User: The target is an archaeal ribbon-helix-helix protein containing a CopG domain.

Target sequence: MYVHYMYKMEDRTTIQISEKLRRELRVLASKRDCSYQQLIEEMVSVFKELEPGRSIVTIPKRLADKLRVMLKDTEFQSISEWLTFVVRLLLYEEFSGDIKTKDLKRVKQKLMALGYLK

Starting minibinder: GLSEQLEIVQGQSKFVVKQVRKVIKEPSDEVLGLFDRLDSLMAQMRAAVNRAESSGGGEARAAAREAKRIQKRVFRTMLDLPAQMVKSVL

Predicted structure:
């Protein structure tokens, strides 16, 4: 599936979309001062990382950059991971008696992989 | 169960302390105090979990309630550590 695109950069194709969606894409491309191609590439890149059960939030780039620098040498893999950790503590979600099934298993597996559980 | 939850909470406590030490090379007395308080609360939680598992009836139920109360205090204490990380880079 992921041919390294060395020769796909020269291959183009078409897709049919509604005129309403096309107009929305044009507005977005204009606001971002980029081509349709660049816009679609960025959107696909975001959705490759977006698993079911997750959502997208944005923070000002200046704050994100500060967090990346702060977390540089830590074992947090991303600012998203650190923010998720903080929010879970605020909500008491992961450590209440209400955590069951997949979420507890997922947390346990991560701590095992990091060496904090056996 | 309570024992499994205890181990997860302790693992996360150790994890966050390790990350704080990577960000804050010379912890202040306030930060060191948070580390000590977290250690103390984890020991208290372990003791309560052990009592809940080794007791019966009302004593077991009371110890389980105590473990949950201590866990909330652990969470609040743990949350202060990310705040200290942010404060240290401002």
């Amino acid at each position: 599936m992921y041919v390294h695109y060395m020769y796909k950069m020269e291959d183009r194709t078409t897709i049919q979309i509604s005129e309403k969606l096309r107009r929305e894409l044009r507005v977005l491309a204009s606001k971002r001062d980029c081509s349709y191609q660049q816009l679609i590439e960025e959107m696909v890149s975001v959705f490759k990382e977006l698993e079911p059960g997750r959502s997208i939030v944005t923070i000002p780039k200046r704050l994100a950059d500060k967090l990346r620098v702060m977390l540089k040498d830590t074992e947090f893999q991303s600012i998203s991971e650190w923010l998720t950790f903080v929010v879970r503590l605020l909500l008491y979600e992961e450590f209440s008696g209400d955590i069951k099934t997949k979420d507890l298993k997922r947390v346990k597996q991560k701590l095992m992989a990091l060496g904090y559980l056996k | 169960g309570l024992s499994e939850q205890l181990e997860i909470v302790q693992g996360q406590s150790k994890f966050v302390v390790k990350q704080v030490r990577k960000v804050i090379k010379e912890p202040s007395d306030e930060v060191l105090g948070l580390f000590d308080r977290l250690d103390s609360l984890m020991a208290q939680m372990r003791a309560a979990v052990n009592r809940a598992e080794s007791s019966g009836g009302g004593e077991a139920r009371a110890a389980a309630r105590e473990a949950k109360r201590i866990q909330k205090r652990v969470f609040r204490t743990m949350l202060d550590l990310p705040a200290q990380m942010v404060k240290s880079v401002l």

Advisor: All structures and binding effects here are computed predictions, with none measured in a laboratory.

User: The binder's Met85, in helix 3, rests against the target's Met70. Tell me what M85F does to predicted affinity.

Advisor: Lowers it sharply, so the starting design stays as the baseline. No reliable bound structure emerges. A flexible methionine can mold itself to a neighbor, and a rigid ring may fit this spot less well.

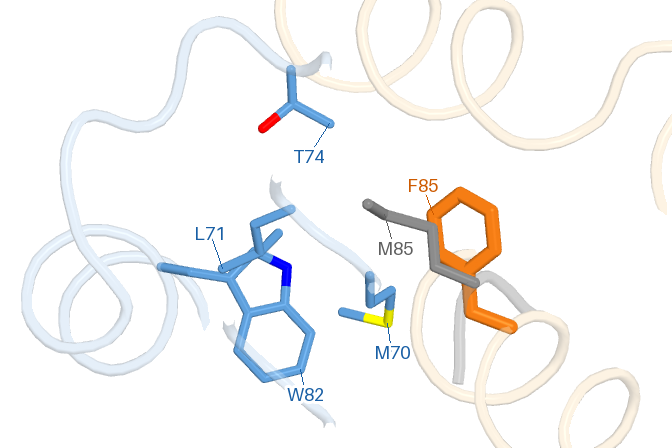
M85F near the target's Met70 and Trp82, with the old side chain gray, the new one orange and target residues blue. Here and below, any dashes link polar atoms that lie close in one sampled model; the text goes by what most predictions agree on, which may be fewer bonds.

User: In binder helix 1, Gly11 grazes the target's Leu111 and Tyr116, and Gln12 grazes its Val107 and Leu111. Any predicted binding penalty from G11P with Q12F?

Advisor: None; it's a predicted bonus, and this variant becomes the baseline. Pro11 packs against the target's Leu111, Tyr116 and Leu117, and Phe12 against its Phe85 and Val107. The binder's Phe15 also gains the target's Leu111, and its Pro82 the target's Phe85. Fuller cover of this hydrophobic surface probably helps, though neither swap can be credited alone.

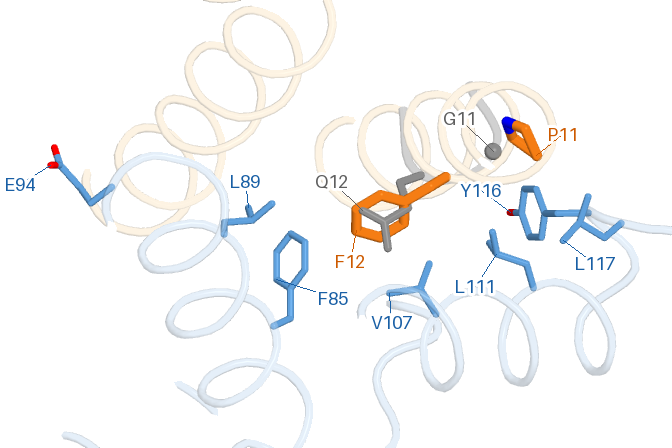
G11P and Q12F with the target's Phe85, Val107, Leu111, Tyr116 and Leu117.

User: The binder's Ile8, also in helix 1, lies against the target's Leu104 and Lys108. Is the I8D variant a predicted improvement over the baseline?

Advisor: No, it's a large step backward in predicted binding, with no dependable placement on the target. Aspartate might in principle pair with the lysine, but losing nonpolar cover and putting a charge beside a leucine likely costs more.

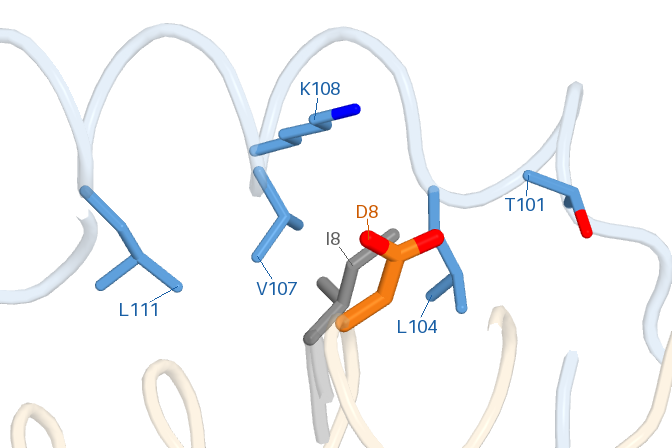
I8D beside the target's Leu104 and Lys108.

User: Back to the binder's Pro11, on the target's Leu111, Tyr116 and Leu117, and Phe12, on its Phe85 and Val107. With P11E and F12I, is modelled binding tightened or loosened?

Advisor: Loosened, by the look of the prediction. Of those target partners, Glu11 keeps only Leu117 and Ile12 only Val107. The binder's Gln19 also loses contacts with the target's Thr74 and Glu75. The binder's Glu4 and Gln5 gain polar links to the target's Lys105 and Thr101 respectively, but these apparently cannot make up for what is lost.

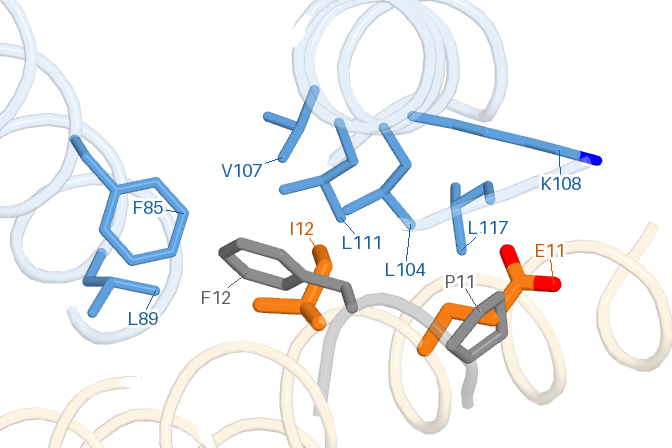
P11E and F12I with the target's Phe85, Val107, Leu111 and Leu117.

User: Farther along helix 1, the binder's Val23 touches the target's Met70. Tell me what V23I does to predicted affinity when paired with P11M, which replaces the proline on the target's Leu111, Tyr116 and Leu117.

Advisor: Lowers it greatly, leaving the binding geometry unresolved. Both new residues are nonpolar but larger, so shape may be the trouble. Either swap, or both, could be responsible.

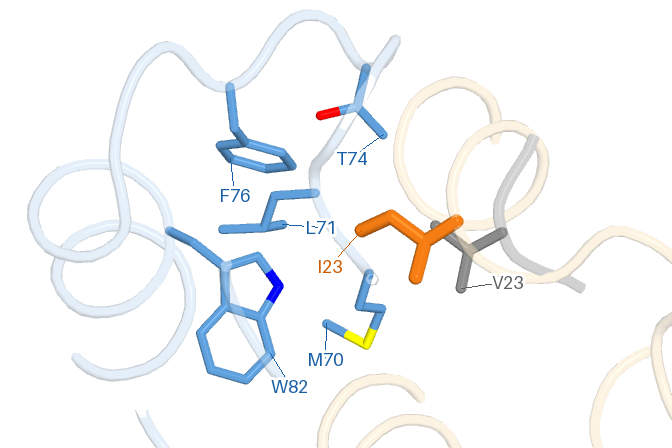
V23I near the target's Met70, Thr74 and Phe76.

User: The binder's Gln19, in helix 1, lies along the target's Thr74, Glu75 and Phe76, with hydrogen bonding to Glu75 that includes its backbone. The binder's Lys22 touches the target's Thr74 and forms a salt bridge with its Glu75. Any predicted penalty from Q19L with K22R?

Advisor: Yes, a heavy predicted penalty, and the model finds no convincing complex. Arginine keeps the positive charge, whereas leucine's side chain cannot hydrogen-bond. That makes Q19L the likelier cause, although the pair doesn't isolate it.

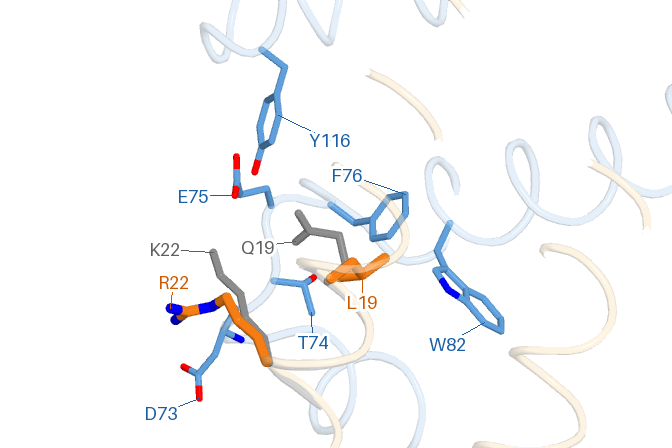
Q19L and K22R by the target's Thr74, Glu75 and Phe76.

User: Q19Y alone puts a ring with a hydroxyl where that glutamine bonds to the target's Glu75. Is this variant expected to improve on the baseline?

Advisor: No, it's a big step backward in the prediction, with no trustworthy bound arrangement. Tyrosine can hydrogen-bond, but its hydroxyl sits at the far end of a bulky ring and probably cannot stand in for the amide against this target loop.

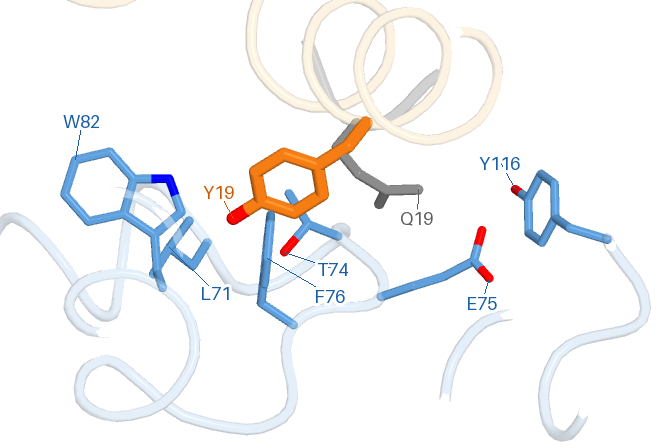
Q19Y by the target's Thr74, Glu75 and Phe76.

User: In helix 3, the binder's Met78 leans on the target's Leu89. With M78T, plus Q19T at the glutamine that bonds to the target's Glu75, is modelled binding tightened or loosened?

Advisor: Much loosened, going by the model, which cannot place the binder with confidence. Threonine is shorter than either original residue and may fall short of both partners. Its branching also suits helices less well. The two effects can't be separated.

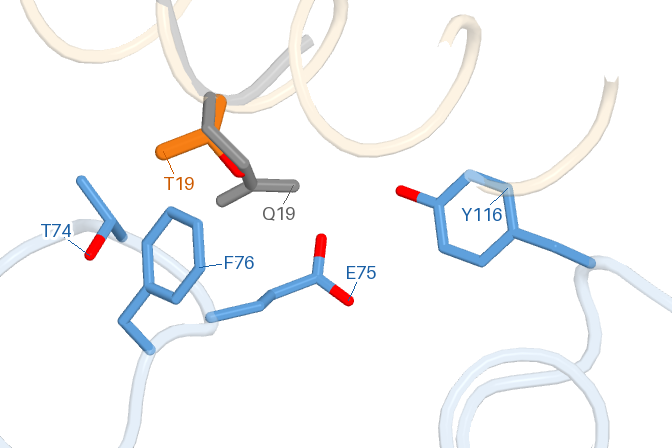
Q19T near the target's Thr74, Glu75 and Phe76.

User: The binder's Arg76, in helix 3, lies against the target's Glu93. Tell me what R76N does to predicted affinity.

Advisor: Lowers it steeply, and no clear docking emerges. Asparagine is shorter and neutral, so it presumably gives up both the reach and the positive charge that suit a neighboring glutamate.

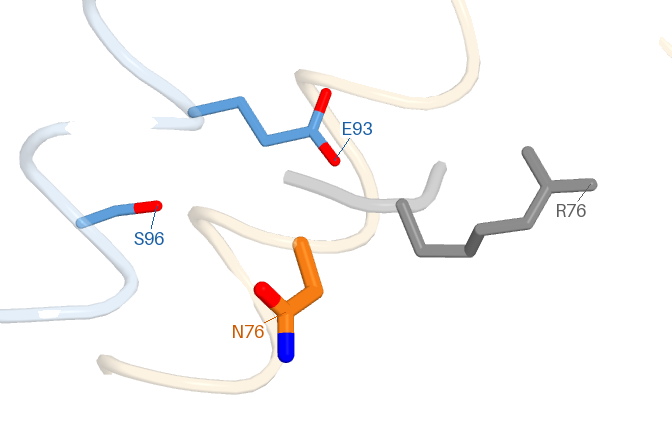
R76N with the target's Glu93 and Ser96.

User: Any predicted binding penalty from M78R alone, replacing the binder methionine that sits on the target's Leu89?

Advisor: Yes, a severe one in the prediction, with no credible bound structure. Arginine has length to spare, but its charged tip is probably unwelcome beside leucine. With the threonine variant, this suggests that the position favors a nonpolar side chain.

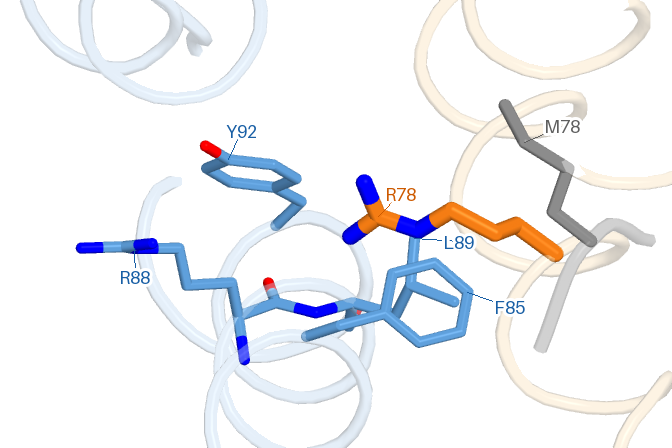
M78R near the target's Phe85, Arg88, Leu89 and Tyr92.

User: R76E reverses the charge of the binder arginine that touches the target's Glu93. Is that variant a predicted improvement over the baseline?

Advisor: No, predicted binding takes a long step backward, and the binder's placement is uncertain. The two glutamates may repel each other. Since neutral asparagine also fares badly, losing the arginine may be enough to explain both results.

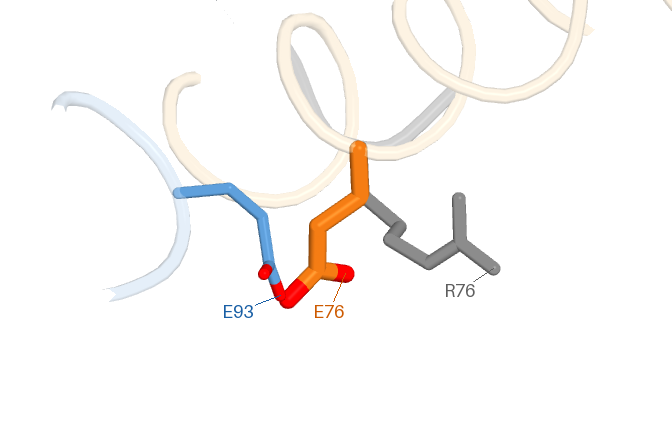
R76E opposite the target's Glu93.

User: The binder's Pro82, within helix 3, touches the target's Trp82, Phe85 and Val86. With P82I, is modelled binding tightened or loosened?

Advisor: Tightened, by the look of the prediction, and this variant is the new baseline. Ile82 itself touches only the target's Phe85, so its own contacts don't explain the gain. Elsewhere, the binder's Gln5 now packs against the target's Ile99, its Leu79 reaches the target's Glu93, and its Lys72 hydrogen-bonds to that glutamate's backbone. The binder's Gln19 loses the target's Thr74. Proline disrupts helical hydrogen bonding, so replacing it here may let the helix seat better.

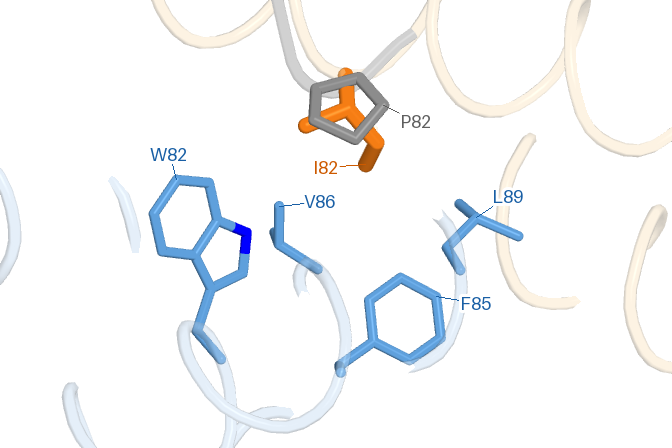
P82I with the target's Trp82, Phe85, Val86 and Leu89.

User: In this baseline, the binder's Leu79 in helix 3 contacts the target's Leu89, Leu90 and Glu93. Tell me what L79G does to predicted affinity.

Advisor: Lowers it substantially. Gly79 only brushes the target's Leu89. The binder's Gln5 loses the target's Ile99, and its Phe12 trades the target's Leu89 for Leu111. Removing the side chain likely leaves a hydrophobic gap, and glycine may also destabilize the helix.

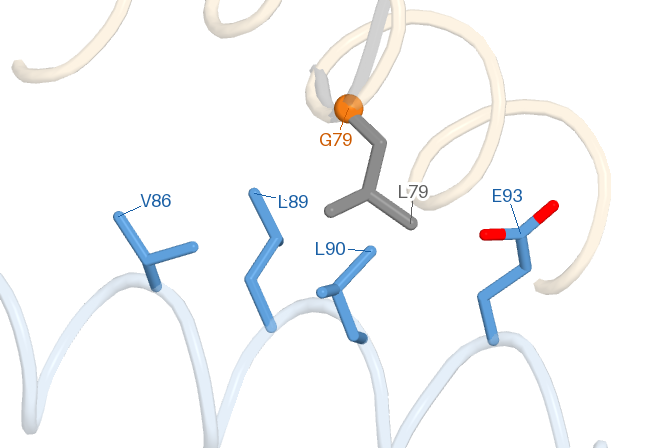
L79G by the target's Leu89, Leu90 and Glu93.

User: One turn earlier, the binder's Phe75 nestles among the target's Leu89, Tyr92, Glu93, Ser96 and Ile99. Any predicted penalty from F75Y?

Advisor: None to speak of, and no predicted bonus either, so the baseline keeps phenylalanine. Tyr75 holds the target's Tyr92, Glu93 and Ser96 but loses Leu89 and Ile99, while the binder's Lys22 gains contact with the target's Glu75. The ring seems to be what matters, with the hydroxyl tolerated at this partly polar site.

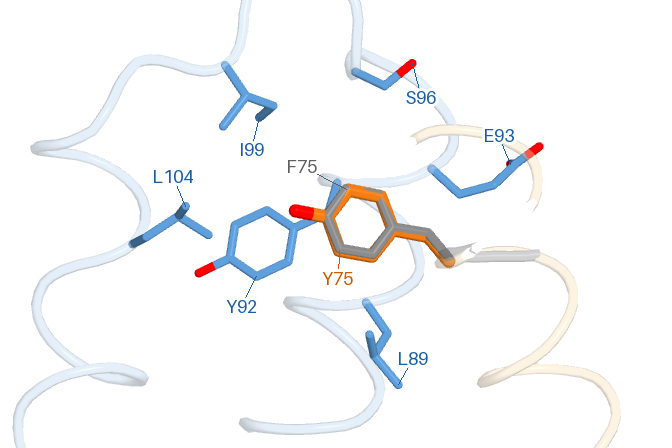
F75Y among the target's Leu89, Tyr92, Glu93, Ser96 and Ile99.

User: F75E puts an acid in place of that same ring, between the target's Leu89 and Ile99. Is this variant expected to bind better than the baseline?

Advisor: No, it's a major predicted step backward. The new glutamate keeps only the target's Leu89. In helix 1, the binder's Gln5 loses its hydrogen bond to the target's Ile99 backbone, Pro11 loses the target's Tyr116, and Phe12 the target's Leu89. Lost aromatic packing and a negative charge near the target's Glu93 probably both contribute.

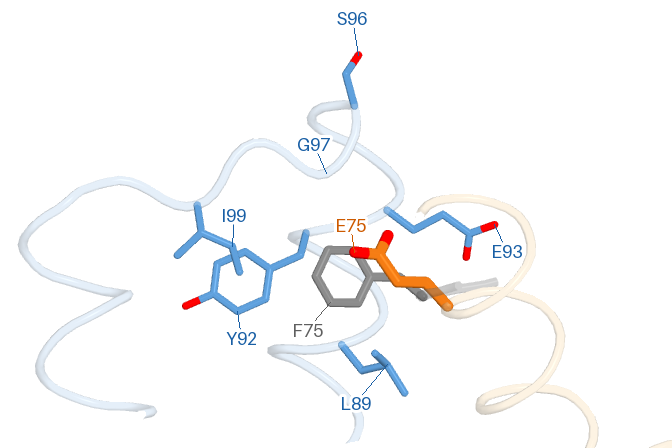
F75E near the target's Leu89, Tyr92, Glu93 and Ile99.

User: Back to the binder's Leu79, on the target's Leu89, Leu90 and Glu93. With L79Y, is modelled binding tightened or loosened?

Advisor: Loosened considerably, the model suggests. Tyr79 touches only the target's Leu90. The binder's Lys72 loses its bond to the target's Glu93 backbone, its Phe75 slips off the target's Leu89, and its Lys22 leaves the target's Thr74. With glycine apparently too small and tyrosine too bulky or polar, the site seems to suit leucine's shape.

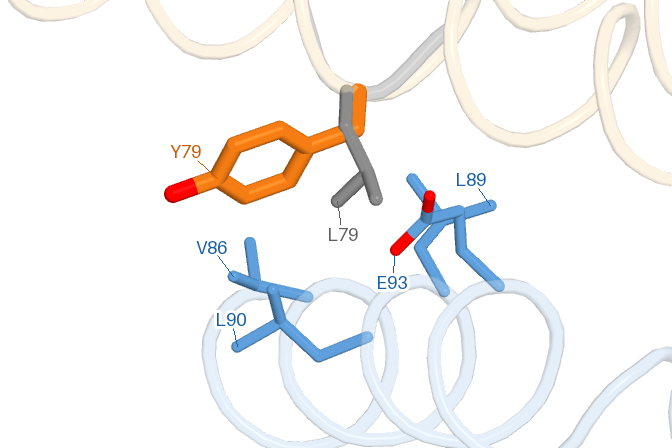
L79Y by the target's Val86, Leu89, Leu90 and Glu93.

User: The binder's Gln19 still bonds to the target's Glu75 and touches its Phe76, and the binder's Leu79 still sits on the target's Leu89, Leu90 and Glu93. Tell me what Q19H with L79F does to predicted affinity.

Advisor: Lowers it a great deal, with no well-defined complex. Histidine may not reproduce glutamine's hydrogen-bond geometry, and phenylalanine may crowd the leucine's site. Tyrosine alone fares badly at each position, so either ring could be responsible.

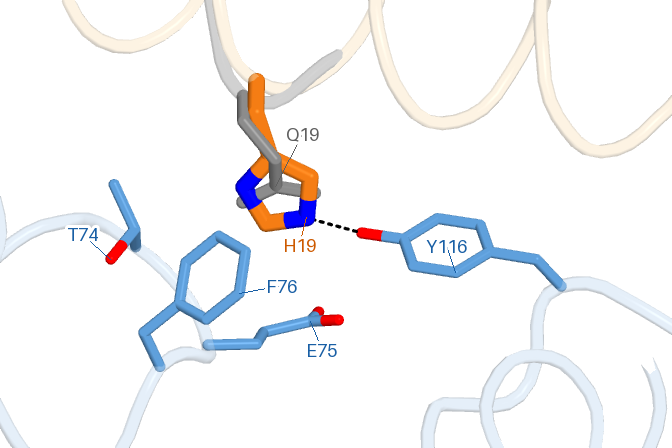
Q19H near the target's Thr74, Glu75 and Phe76.

User: Which design comes out best overall?

Advisor: The one carrying G11P, Q12F and P82I. It has a confidently modelled interface and is predicted to bind far better than the start.

Final sequence: GLSEQLEIVQPFSKFVVKQVRKVIKEPSDEVLGLFDRLDSLMAQMRAAVNRAESSGGGEARAAAREAKRIQKRVFRTMLDLIAQMVKSVL

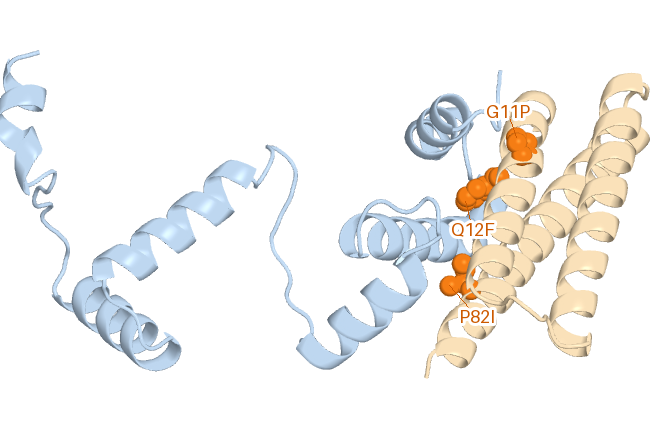
The whole final complex, with the target pale blue, the binder pale orange and the side chains that differ from the start as orange spheres.

User: What does this target want from a binder?

Advisor: The predictions favor two helices covering its hydrophobic surface, with polar contacts at the edges. In binder helix 1, that means Ile8 on the target's Leu104 and Lys108, and the Pro11 and Phe12 pair on the target patch that includes Phe85, Val107, Leu111 and Tyr116. The binder's Phe15 shares that patch but is untested. Position 19 favors glutamine, bonded to the target's Glu75.

In binder helix 3, the predictions favor phenylalanine or tyrosine at 75, arginine at 76 facing the target's Glu93, and Met78 and Leu79 on the target's Leu89. Isoleucine is preferred to proline at 82, and flexible methionine suits 85, beside the target's Met70.

They argue against acids at binder positions 8, 75 and 76, arginine at 78, glycine at 79, and aromatic rings at 19, 79 and 85.